# An antibody Fv against glycine cleavage system H protein

The starting design is an antibody Fv that sets loops from both chains against the glycine cleavage system H protein of Gammaproteobacteria.

Target sequence: MSQELRFCATHQWAQREGANRVRVGISEHAAEALGDIVYVELPEPGKQFHAGDVISGIESVKTASEIQSPVSGHLVECNQALDAAPELLNDAPLETWVFVLECDPAELDEEWQDLMDAPTYATLLETL

Starting design: VH: QVQLQESGPGLVKPSQTLSLTCSFSGFLFTSRIIELGWIRQPSGKGLEWLAYINYDDDKSYNPSLKSRLTISKDTSKNQVSLKITSVTAADTAVYFCARQSARPRIYWGQGTLVTVSS VL: DIQMTQSTSSLSASVGDRVTITCRASQRVLVFLAWYQQKPGKAVKLLIYYAFTLFSGVPSRFSGSGSGTDYTLTISSLQQEDFATYFCQQLNSKPYTFGQGTKLEIK

Structure prediction before any mutation:
């Protein structure tokens, strides 16, 4: 059912959907560090992002931060549930996607190899 | 396949400017997490990172050499270039073009030897 | 800048030995550390990235370990083809600096 999650150092997760699509969310660590999330910017589909680009803003009761793209692609969908219920990101961050990107398959294959698998990401968190 | 091919002068006289070019292929230079740059290795010695550049033209230089280095790119030719001014014998080395992505690893060219000699 | 130190410049060993090569960073580098192998006249080869992850095609006798500022490359049973120079590199913060190298020689 769900494909493997991979993580970047800025604490987003990525999940492949077939050859050319990726779901993006925030990790449990990011959700915990932000605290109660009150707003997620949901941009209009169509914009091209490269790996590392800021896709949108995210705000909590304590702070504001950014969601960076873990891979290159163009935005095809935002999770509209987050407009009314941004706290879903606190409740179940690994099950709550924020964006769907459509990617070039060859570029995605290369960029995917550079993302951390879950054991590697867990090791990073232990050393923070 | 990622390919990096260095081109350089082979021999340069002291006090002149050393110019190096790297031609790259097998990837799109469109992600800001991909950086192209230069590393050198004097004979029998360690590796010394010189400079790198991303597609947004963000540049970084080794601070110990910064005043003598210029990195640039020509995206229409898929090339990255390095200039080192006022060379001395200490600049004699094998120069490698390198590509690195978001922190996990480097792809290396085969290197080109540059000798600084009268 | 983060300085990377490989205090041992040369190490002698025999085929079949367990060998460790150390690398110390001047400040924390987290998981952002790589190990490379270089033979004379040959291209530099990646062995380990993200401190502990074996690169595809690299024999399982190679492994990475360490934490904080101290990192180790281990070769569990040295083979004839493993006599080479080994470098660490930190990729935590720019410039991404290298250790000086450790040459592994036949005893």

Every structure and binding outcome here is computed rather than measured. Numbering runs sequentially along each chain. Binder residues carry VH or VL, and all others belong to the target.

In CDR-H1, VH Thr30 and VH Ile33 rest against His50 and Ala51 in a target loop, while VH Arg32 forms a salt bridge with Asp53. CDR-H3 faces acidic helical residues, pairing VH Arg99 with Glu110 and VH Arg105 with Asp114. The VL loops cover Ala9 and a less polar surface running from Met116 to Thr127.

## Contact loops of both chains

In the first round, is the VL F52Y variant predicted to retain less affinity than the starting baseline? No, it retains about the same, and the baseline stands. Either ring lies against Thr123, and the added hydroxyl finds no new partner.

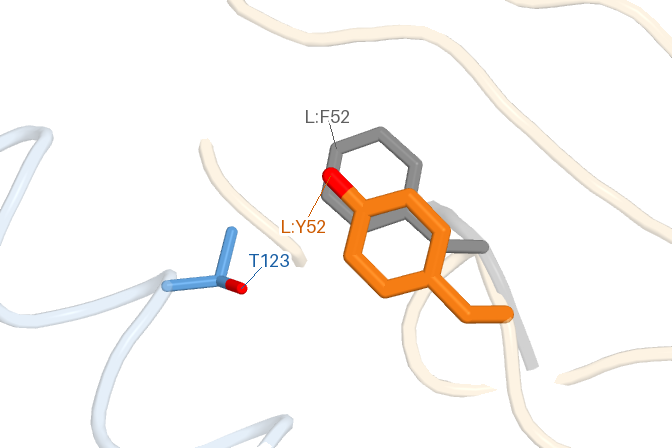
VL F52Y is shown beside Thr123, with the old side chain gray, the new one orange and the target blue. Each close-up shows one of several predicted models, with close polar atoms joined by dashes; some don't hold up in repeat predictions, and the text doesn't count them.

Is VH S31Y a predicted upgrade over the baseline for binding? No, it is a downgrade and is set aside. VH Ser31 only brushes His50, Ala51, Ser72 and Glu111. Tyrosine instead hydrogen-bonds to Asp104 and leans on Ala106 and Glu107, while VH Ile33 loses its hold on Ala51. The larger side chain may gain its contacts by unseating the loop.

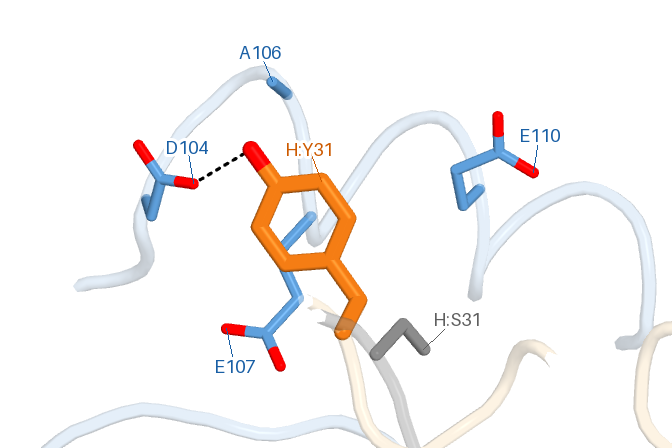
VH S31Y is shown near Asp104, Ala106, Glu107 and Glu110, with the old binder laid onto the new pose.

Is VH P104K neutral as far as modelled binding goes? No, it is strongly detrimental, so proline stays. VH Pro104 sits against Asp114, whereas the lysine variant cannot be placed reliably on the target. A positive charge near aspartate looks attractive, but the long side chain may not fit.

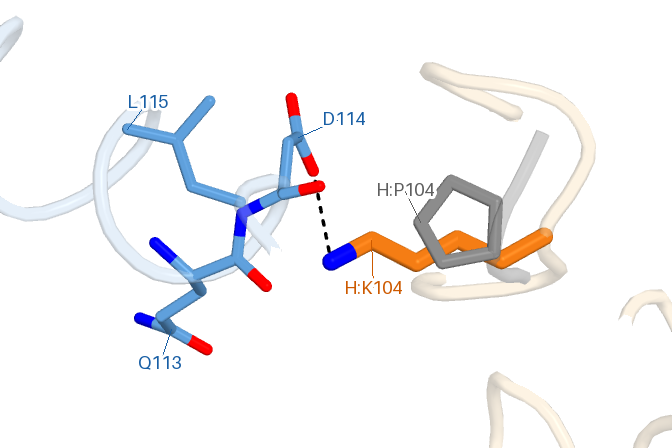
VH P104K is shown with Gln113, Asp114 and Leu115.

Is the VL R28W variant expected to retain less affinity than the baseline? Yes, it retains less and is dropped. VL Arg28 donates a hydrogen bond to the backbone of Thr127, while tryptophan makes no lasting contact. A flexible, positively charged side chain may suit this spot near the target's C-terminus better than a bulky ring.

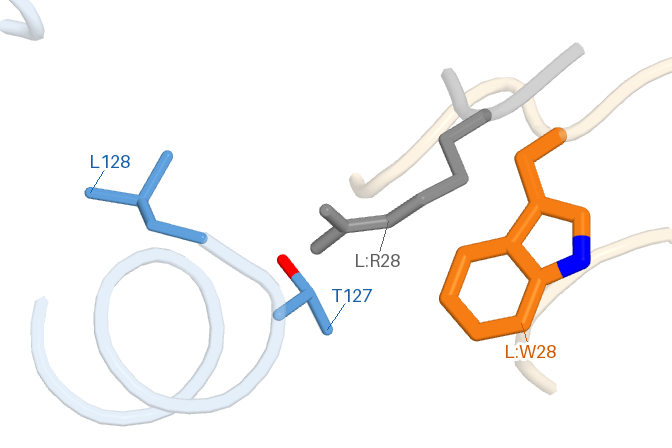
VL R28W is shown with Thr127 and Leu128.

## CDR-H3 and the VL loops

Is VH I106T an upgrade for computed binding? Yes, it is an upgrade and becomes the baseline. Neither side chain keeps steady contact with the target. Next door, however, VH Arg105 gains a salt bridge to Glu110 and a hydrogen bond to its backbone, while VH Ser101 loses its hydrogen bond to Asp114. The benefit seems indirect, perhaps arising from how the loop presents its arginine.

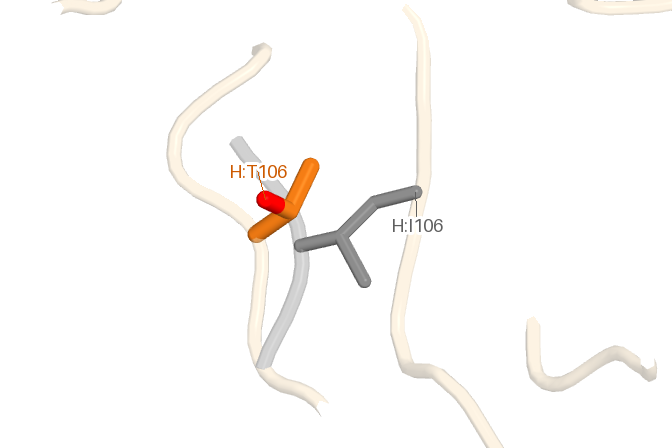
VH I106T is shown with no target residue close enough to draw.

Is VL F52S a neutral replacement for predicted binding? No, it is beneficial and is carried forward. Serine gives up the ring's packing against Thr123 and only grazes Thr120. Elsewhere, VH Arg32 settles against Gly52 and VL Phe32 leaves Ala9. Since phenylalanine and tyrosine fare alike, removing aromatic bulk may let the Fv seat better.

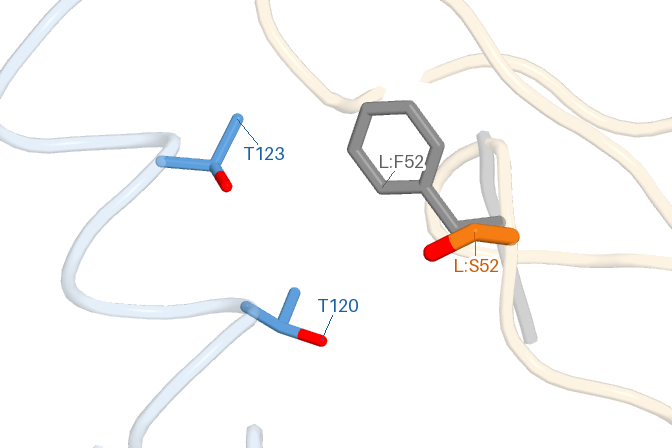
VL F52S is shown with Thr120 and Thr123.

Does the VL Y50M/F55D variant retain less modelled affinity than the baseline? Yes, far less, and neither replacement is kept. VL Tyr50 hydrogen-bonds to the backbone of Asp114 and lies against Met116 and Thr120, while VL Phe55 skims Gln113. The variant has no dependable placement. Losing the rings or adding negative charge near an acidic surface could be responsible, but this round cannot separate the effects.

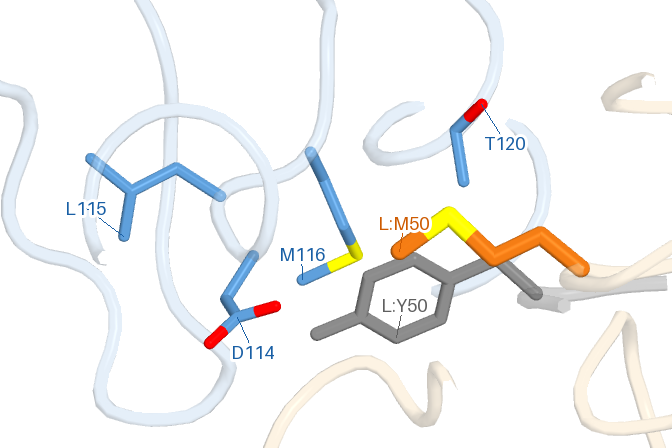
VL Y50M is shown with Asp114, Leu115, Met116 and Thr120.

Is VH P104A/VL R28K a predicted upgrade for binding? Yes, it is an upgrade, and both replacements join the baseline. VH Pro104 has no steady contact by this stage, and alanine lightly touches Asp114. VL Lys28 only brushes Thr127, giving up arginine's hydrogen bond and packing there. VH Ser31 trades a hydrogen bond to the Ala51 backbone for packing, and VL Phe32 returns to Ala9. These mixed shifts do not clearly explain the gain, and neither replacement can take the credit alone.

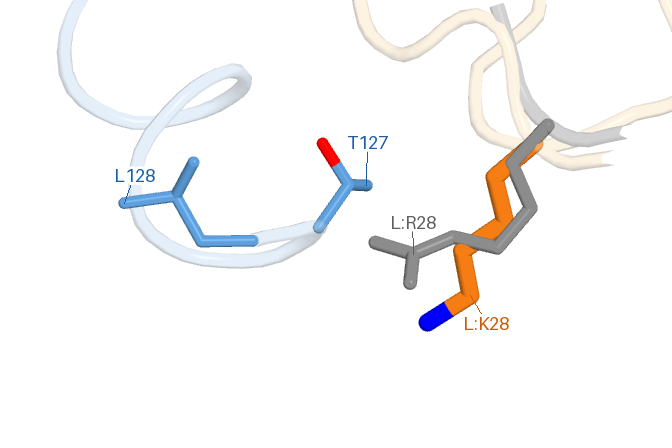
VL R28K is shown with Thr127 and Leu128.

## The helices around Glu110 and Leu124

Is the VH Y107R variant predicted to retain less affinity than the baseline? No, it retains about the same, and tyrosine stays. VH Tyr107 hydrogen-bonds to Glu110, which the new arginine hardly reaches, and VH Arg99 loses its salt bridge there. Extra positive charge near an acid does not guarantee extra pairing.

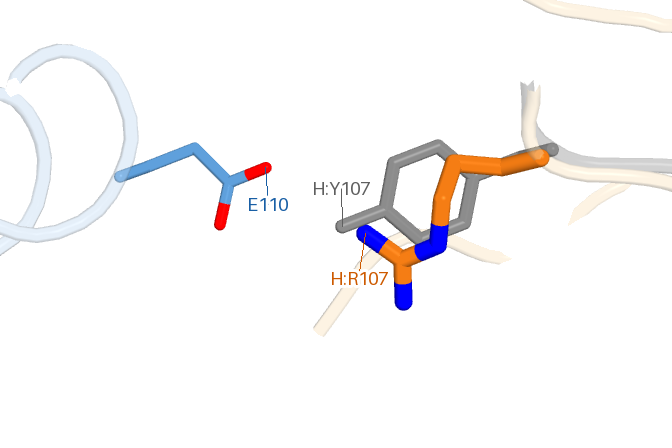
VH Y107R is shown with Glu110.

Is VL L30F an upgrade for modelled binding? No, it is a sideways move and is not adopted. Leucine and phenylalanine both cover Leu124, Thr127 and Leu128, so either hydrophobic side chain appears sufficient. VL Lys28 gains a hydrogen bond to the Thr127 backbone without evident benefit.

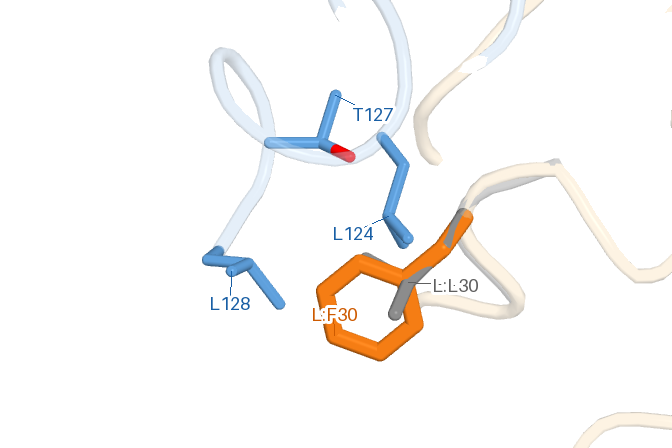
VL L30F is shown with Leu124, Thr127 and Leu128.

Is VH A102K/R105H neutral for computed binding? No, it is detrimental, and the baseline holds. VH Ala102 nestles against Asp114, a contact that lysine loses. VH Arg105 forms salt bridges with Glu110 and Asp114, bonds to the Glu110 backbone and lies along Gln113. The shorter, usually uncharged histidine engages only Asp114, through hydrogen bonding and packing. VH Tyr107 also loses its bond to Glu110, and VH Ser31 its packing against Ala51. Lost charge pairing is a plausible cause, though neither replacement is tested alone.

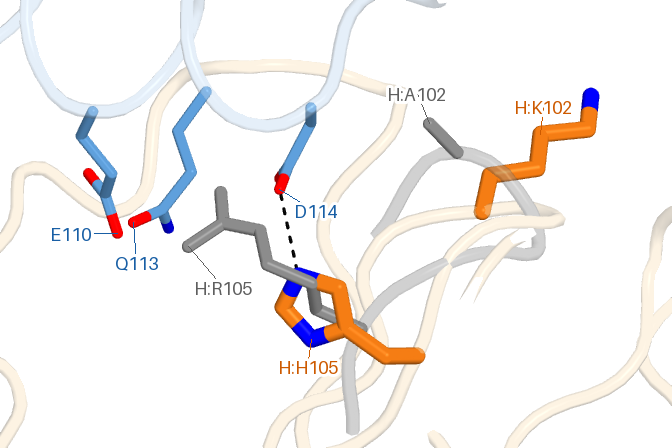
VH A102K/R105H is shown with Glu110, Gln113 and Asp114.

Is the VH A104Y variant expected to retain less affinity than the baseline? Yes, far less, so alanine remains. Alanine grazes Asp114, and tyrosine manages only glancing contact with Asp114 and Ala9. VL Phe32 loses Ala9, and VH Ser31 switches from packing against Ala51 to bonding with its backbone. Together with the lysine result, this suggests that the position has little room.

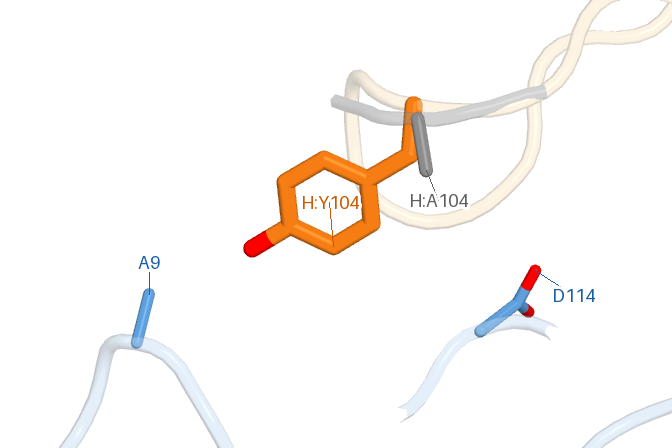
VH A104Y is shown with Ala9 and Asp114.

## Around Ala51, Met116 and Glu110

Is VH I33R a predicted upgrade for binding? No, it is a sideways move, and isoleucine stays. Arginine keeps the contact with Ala51, adds Cys8 and Gly52, and hydrogen-bonds to Thr10 and the Pro70 backbone. The cost of immobilizing a long, charged side chain and stripping away its water may cancel those gains.

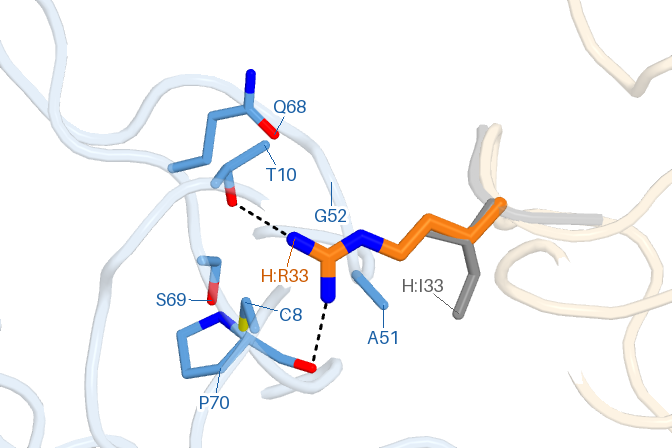
VH I33R is shown with target residues including Cys8, Thr10, Ala51, Gly52 and Pro70.

Is VL Y50L neutral as far as modelled binding goes? Yes, it is neutral, leaving the baseline unchanged. Leucine gives up tyrosine's hydrogen bond and close packing, merely skimming Asp114, Leu115, Met116 and Thr120. Other residues may compensate: VH Ala104 closes on Asp114, VL Val31 meets Met116, and VL Lys28 bonds to the Thr127 backbone. Losing tyrosine therefore seems insufficient to explain the VL Y50M/F55D result.

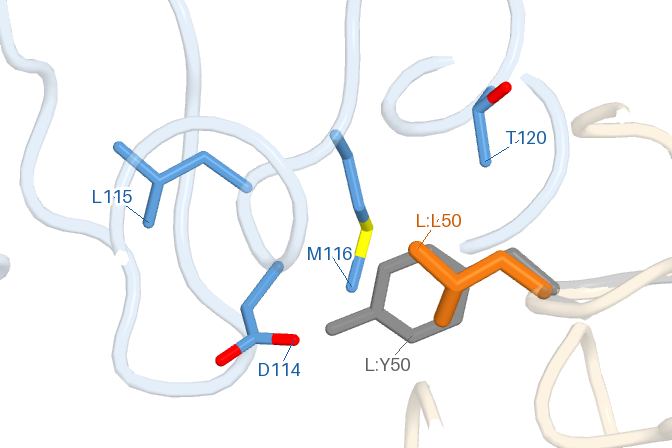
VL Y50L is shown with Asp114, Leu115, Met116 and Thr120.

Does the VH R99N variant retain less predicted affinity than the baseline? No, it retains about the same, and arginine is kept. Asparagine loses the salt bridge to Glu110 and finds no stable substitute. That bridge may be dispensable because VH Arg105 and VH Tyr107 also engage Glu110.

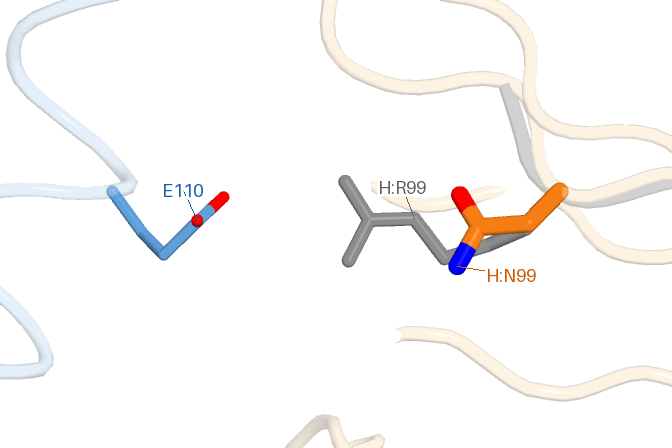
VH R99N is shown with Glu110.

## The whole interface

The best design overall carries VH P104A/I106T and VL R28K/F52S. It is predicted to bind far better than the start, with a confidently modelled interface.

Final design: VH: QVQLQESGPGLVKPSQTLSLTCSFSGFLFTSRIIELGWIRQPSGKGLEWLAYINYDDDKSYNPSLKSRLTISKDTSKNQVSLKITSVTAADTAVYFCARQSARARTYWGQGTLVTVSS VL: DIQMTQSTSSLSASVGDRVTITCRASQKVLVFLAWYQQKPGKAVKLLIYYASTLFSGVPSRFSGSGSGTDYTLTISSLQQEDFATYFCQQLNSKPYTFGQGTKLEIK

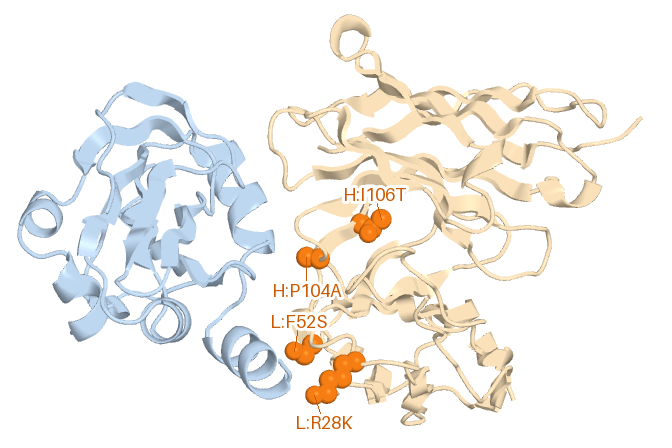
The final complex shows the target in pale blue and the binder in pale orange, with side chains that differ from the start as orange spheres.

The predictions favor a binder that holds three neighboring surfaces. On the loop from His50 to Asp53, VH residues 30 to 33 supply packing and polar contacts, with serine preferred to tyrosine at VH 31 and arginine at VH 32 meeting the acid. At Glu110 and Asp114, VH Arg105 appears central, supported by a small residue at VH 104 and threonine at VH 106. From Met116 to Leu128, hydrophobic side chains at VL 30 to 32 provide cover, with tyrosine or leucine acceptable at VL 50 and serine preferred to a ring at VL 52.

The predictions disfavor bulk at VH 104, tryptophan at VL 28, and the combinations VL Y50M/F55D and VH A102K/R105H. Above all, they seem to reward side chains that let the loops seat well over larger ones that simply reach more of the target.